Side chains at the interface of a minibinder and an exonuclease subunit

The surface this binder covers is a long, mostly helical face of the exodeoxyribonuclease 7 small subunit from Actinomycetes, where leucines, a valine and a tryptophan lie among charged side chains. All structures and outcomes here are computed, so statements about binding describe modelled interfaces that no experiment has checked.

Target sequence: MTATNDTGGSTPAEPELGYEEAREQLNAVVRQLESGGLTLKDSLALWERGERLARVCEEWLEGARAKLAVALAEKEPEGSGTADTEAPF

Starting binder, 79 residues: SRVRRIIASSREAFERARRRGLESEVAESLARSNRRVAEALAEAEAAGDEEEGAPGPPERDIIELIRENLKQHLFLLDQ

Predicted starting complex, target first:
Amino acid sequence: MTATNDTGGSTPAEPELGYEEAREQLNAVVRQLESGGLTLKDSLALWERGERLARVCEEWLEGARAKLAVALAEKEPEGSGTADTEAPF
Amino acid sequence: SRVRRIIASSREAFERARRRGLESEVAESLARSNRRVAEALAEAEAAGDEEEGAPGPPERDIIELIRENLKQHLFLLDQ
Repeated sequence: MTATNDTGGSTPAEPELGYEEAREQLNAVVRQLESGGLTLKDSLALWERGERLARVCEEWLEGARAKLAVALAEKEPEGSGTADTEAPF
Repeated sequence: SRVRRIIASSREAFERARRRGLESEVAESLARSNRRVAEALAEAEAAGDEEEGAPGPPERDIIELIRENLKQHLFLLDQ
């Protein structure tokens, strides 16, 4: 670790995918399948990736709906200042 | 292994669609698409596909089923 864990804490974790990136990657998988020239093995690997990407997208949507439901249940919490940056909300 | 993951993925997608209030026909169409892919893969494995050269159901047919399955996932996300 650096003097404070700033750098040594860089673990090899899976990249965090946002909704747009996951959706684009899922589209790219479909385009690769459409272009042809793939073996069955490669197509299966792409399918597993596509299913995982679809799961990521669904979780983002579920999260967004949950946050919206909480906001509506309250007397209009000020969500306008939170989702304006790179955060998912 | 892969077939079992396919079946699990189909059930999860169906449950997600139901939680979002989508029409049951859309959720069932996705489940049927997943099952077709799983059946085609099982048939390919049963045909002795232990090597890359082993014949089975035409690879292009299975690849098309996979493509259509992922397009159904995309359609579901837009709902």

The binder meets this face mainly through helices 1 and 3. Each variant is made from the parent, the best design so far, and compared with it. Replacements are always in the binder.

What happens with L77E, just beyond helix 3?

Prediction: A loss. Leucine lies against target C57 and E58, whereas the variant has no reliable modelled placement. Glutamate probably sacrifices nonpolar contact and may be repelled by target E58.

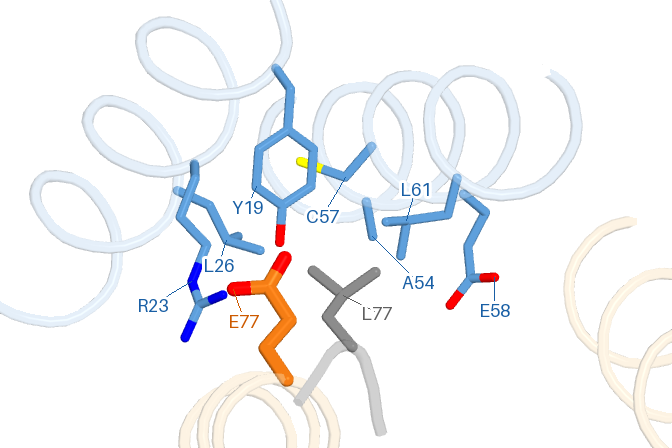
L77E laid onto the parent's pose, with the old side chain gray, the new one orange and target residues, including C57 and E58, blue. Throughout, dashed lines are the polar contacts of just the one model drawn; the text counts only contacts that most of the models share.

How do R2I and I6F fare in helix 1?

Prediction: Essentially no change, so the parent stays. Isoleucine keeps the contact with target L44 but gives up arginine's salt bridge to target E48. Phenylalanine meets target W47, as its predecessor does.

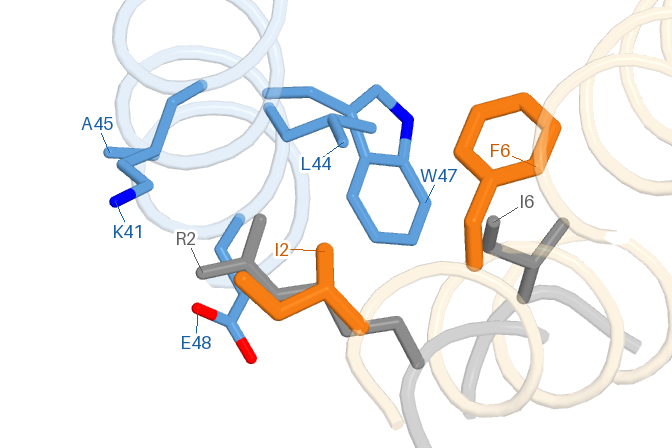
R2I and I6F beside target L44, W47 and E48.

What follows from I62V and R67K in helix 3?

Prediction: A large gain, and both are carried forward. The smaller side chains keep their partners, valine at target L40 and lysine at target L33 and E34. Elsewhere, binder R20 reaches target L61 and binder H73 hydrogen-bonds to target E58. The binder may sit better overall, though neither replacement can be credited alone.

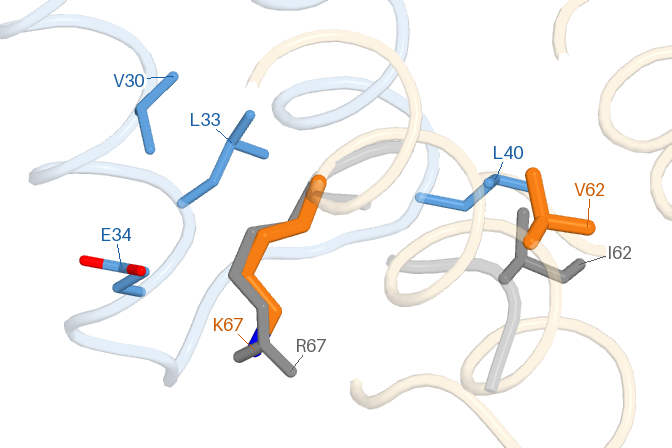
I62V and R67K with target L33, E34 and L40.

What about R16V in helix 1 with E59D in helix 3?

Prediction: The pair is predicted to weaken binding greatly. In the parent, arginine forms a salt bridge with target E58 and glutamate touches target L40. The variant cannot be placed dependably, perhaps because valine lacks the charge or aspartate the reach.

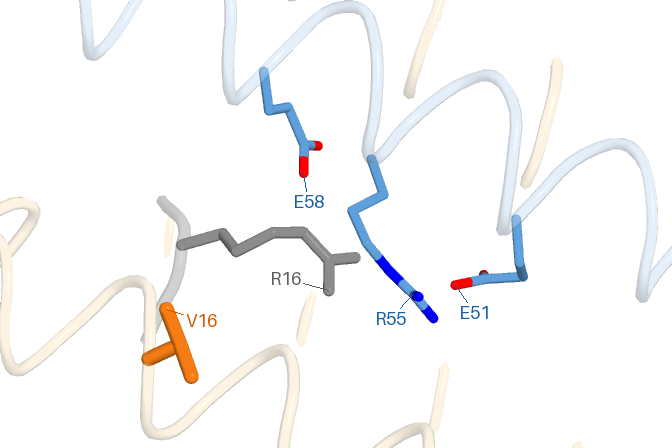
R16V overlaid on the parent's pose, near target R55 and E58.

How does R19P, in helix 1, combine with K67S?

Prediction: The variant is far inferior by the score. Proline loses arginine's salt bridge to target E62 and the hydrogen bond to target R65, and may distort the helix. Serine still touches target L33 but no longer target E34.

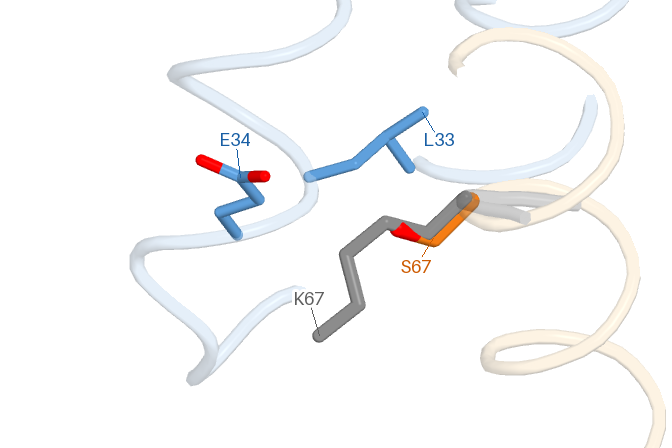
K67S next to target L33 and E34.

What comes of E12G in helix 1 and I66H in helix 3?

Prediction: A large loss, with no convincing bound arrangement. The parent's I66 nestles among target L33, S43, L44 and W47, a largely nonpolar site that probably suits histidine poorly. Glycine also removes a salt bridge to target R55 and may loosen its helix.

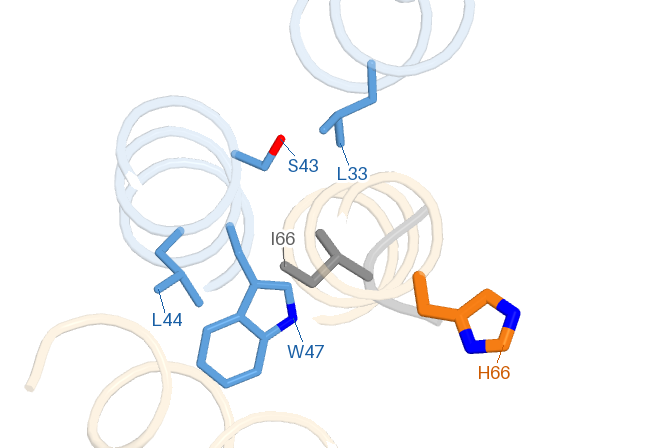
I66H on the parent's pose, among target L33, S43, L44 and W47.

What if R16L is paired with L77R?

Prediction: This variant is predicted to bind much more weakly, and its placement is uncertain. Leucine cannot keep the salt bridge to target E58, while arginine brings charge to a nonpolar contact with target C57. Either could be responsible.

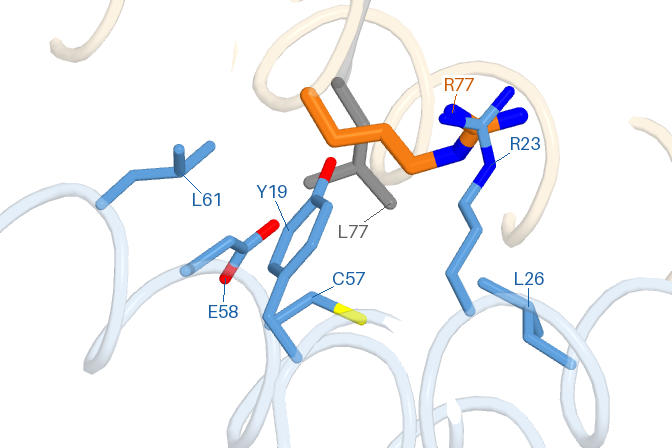
L77R superposed on the parent's pose, near target R23, C57 and E58.

How does I6K fare alongside L74W in helix 3?

Prediction: The loss is large, and no trustworthy pose emerges. In the parent, I6 rests on target W47, and L74 fits among target R23, L26, N27 and V30. Lysine's charge or tryptophan's bulk may upset these contacts.

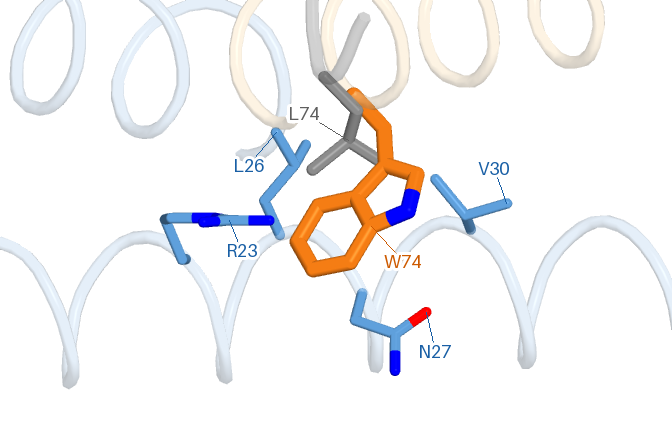
L74W with target R23, L26, N27 and V30.

What does R19D do on its own?

Prediction: It is predicted to weaken binding. Arginine's links to target E62 and R65 disappear, and aspartate finds no lasting partner. Binder R20 also leaves target L61. The acidic target E62 plausibly favors a long, positive neighbor.

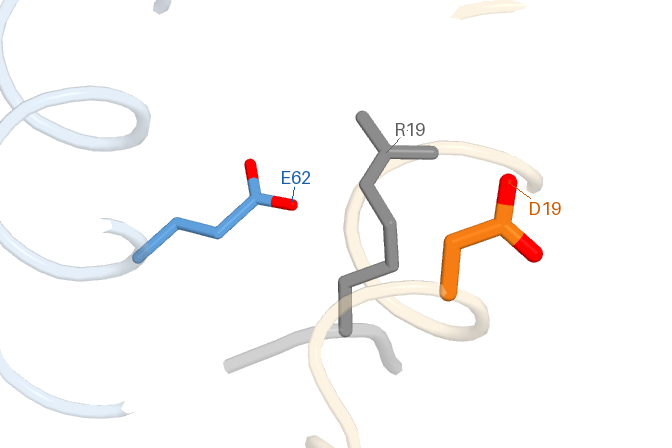
R19D near target E62.

What is the effect of D49A, in the loop between helices 2 and 3?

Prediction: The variant is superior by the score and becomes the parent. Neither side chain touches the target consistently, but binder E52 gains a salt bridge to target K41. The benefit seems indirect, perhaps through a shift of the loop.

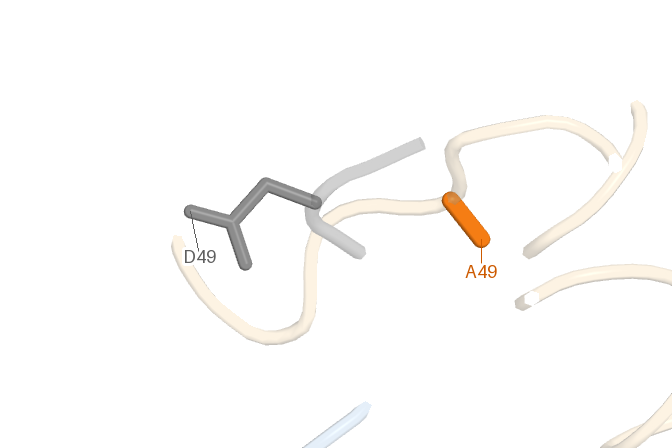
D49A with the old binder laid onto the new pose, and no target residue near enough to draw.

What results from R16H together with I63T in helix 3?

Prediction: A large loss, leaving the binder's position unresolved. The parent's R16 lies along target R55, and its I63 against target L40 and S43. Histidine's shorter reach or threonine's polarity could erode that packing.

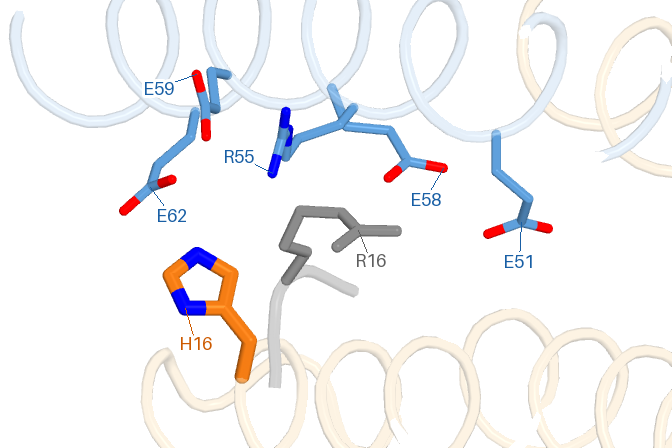
R16H placed on the parent's pose, near target E51, R55 and E58.

How about R19I with L41V in helix 2?

Prediction: The pair is far inferior by the score. Isoleucine forfeits the salt bridge to target E62, and valine only grazes target L44, which the longer leucine rests against. Binder R16 and R20 lose contacts too.

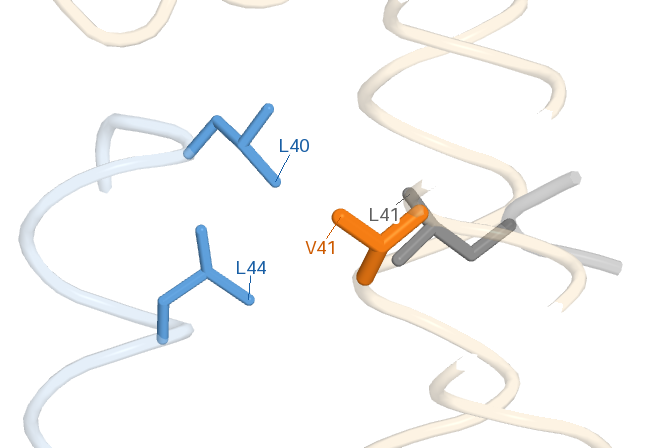
L41V beside target L40 and L44.

Does L74I alter the result?

Prediction: It is about level, and the parent is kept. Isoleucine retains target L26 and V30 while losing target R23 and N27, suggesting that the nonpolar partners matter most here.

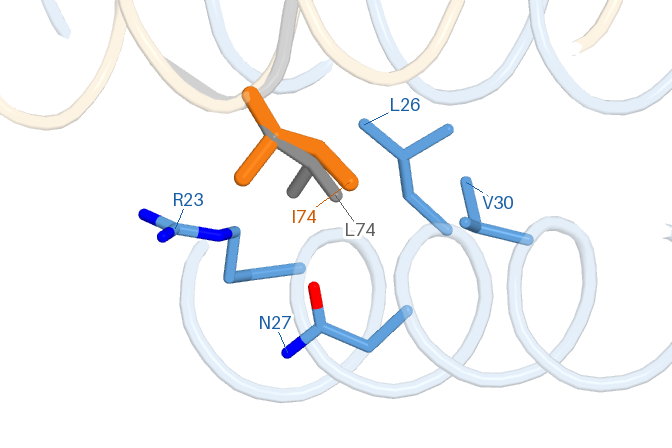
L74I among target R23, L26, N27 and V30.

What do K67Y and, in the tail, D78P bring?

Prediction: The variant is predicted to bind more tightly, and both replacements are kept. Tyrosine's broad ring adds target V30 to the contacts with target L33 and E34. Proline trades a salt bridge with target R23 for packing against target L61 and a backbone hydrogen bond to target Y19. Target R23 now bonds to the backbone of binder L74 and L77. Either replacement may supply the gain.

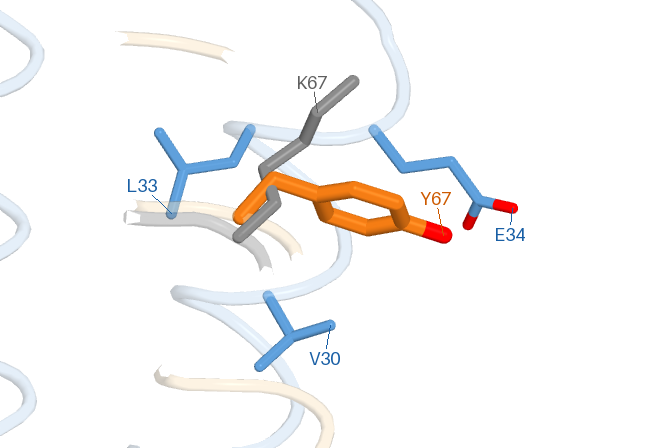
K67Y against target V30, L33 and E34.

What happens when E59D accompanies P78A?

Prediction: A large loss. Aspartate still touches target L40, but alanine loses proline's contacts with target Y19 and L61, and binder R19 parts from target E62. The contacts point toward the tail, although E59D may contribute.

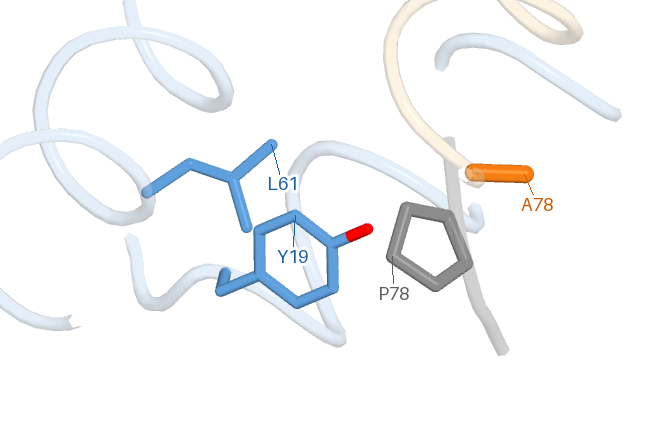
P78A with target Y19 and L61.

How do I6V and R20M compare in helix 1?

Prediction: Roughly a tie, and neither is retained. Methionine covers target E58 and L61 as arginine does, so length may matter more than charge there. Valine leaves target W47 and only brushes target E51, which loses its hydrogen bond to binder S9.

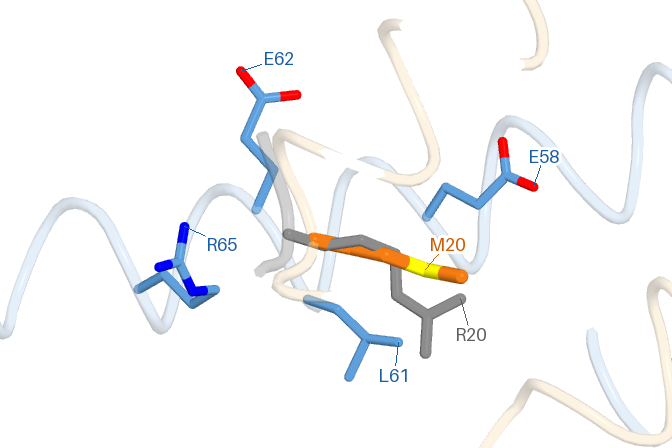
R20M near target E58, L61, E62 and R65.

What follows from E59Y with Q79W at the binder's C terminus?

Prediction: They are predicted to weaken binding sharply. Tyrosine keeps the contact with target L40, and tryptophan settles against target R23, which glutamine only skims, so the local contacts do not explain the result. Losses elsewhere may, including a backbone hydrogen bond between binder E51 and target L40.

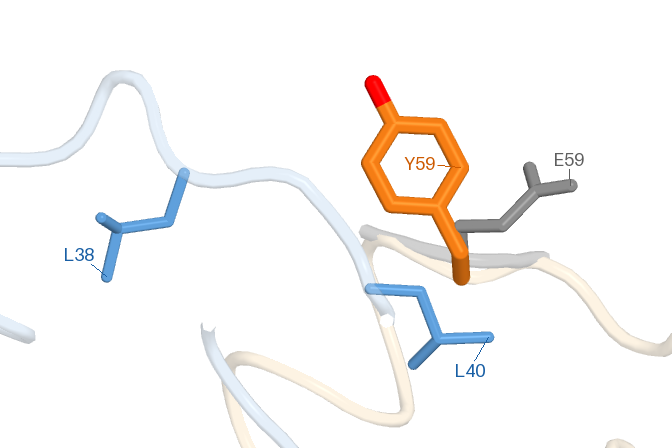
E59Y beside target L38 and L40.

The best design overall carries D49A, I62V, R67Y (by way of lysine) and D78P. It is far superior to the start by the score, with a confidently modelled interface.

Final sequence: SRVRRIIASSREAFERARRRGLESEVAESLARSNRRVAEALAEAEAAGAEEEGAPGPPERDVIELIYENLKQHLFLLPQ

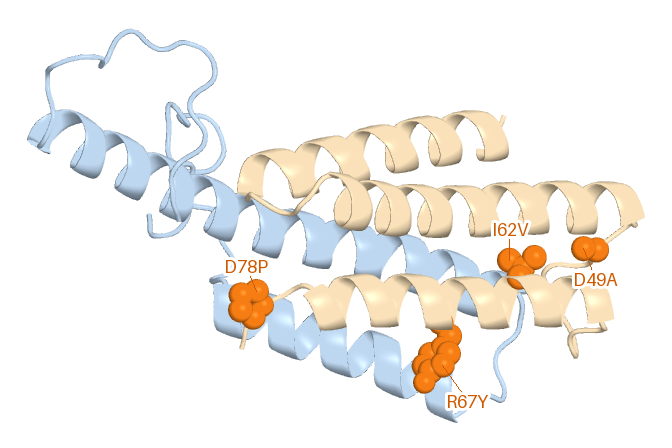
The whole final complex, with the target pale blue, the binder pale orange and side chains that differ from the start as orange spheres.

The predictions favor a nonpolar face on helix 3: binder V62 and I63 at target L40, binder I66 and L70 at target W47, and leucine or isoleucine at binder position 74 against target L26 and V30. The best combination adds binder Y67 across target V30, L33 and E34, binder L77 and P78 at target C57 and L61, and alanine at loop position 49. On helix 1, long positive side chains suit target E58 and E62, supplied by binder R16 and R19, while binder positions 2, 6 and 20 accept some nonpolar alternatives.

The clearest things to avoid are acidic side chains at binder positions 19 and 77, each a predicted loss alone. Paired replacements also argue, less certainly, against polar residues at binder positions 6, 63 and 66, great bulk at 74, trimming 41 to valine, 67 to serine or 78 to alanine, and replacing binder R16 or E59.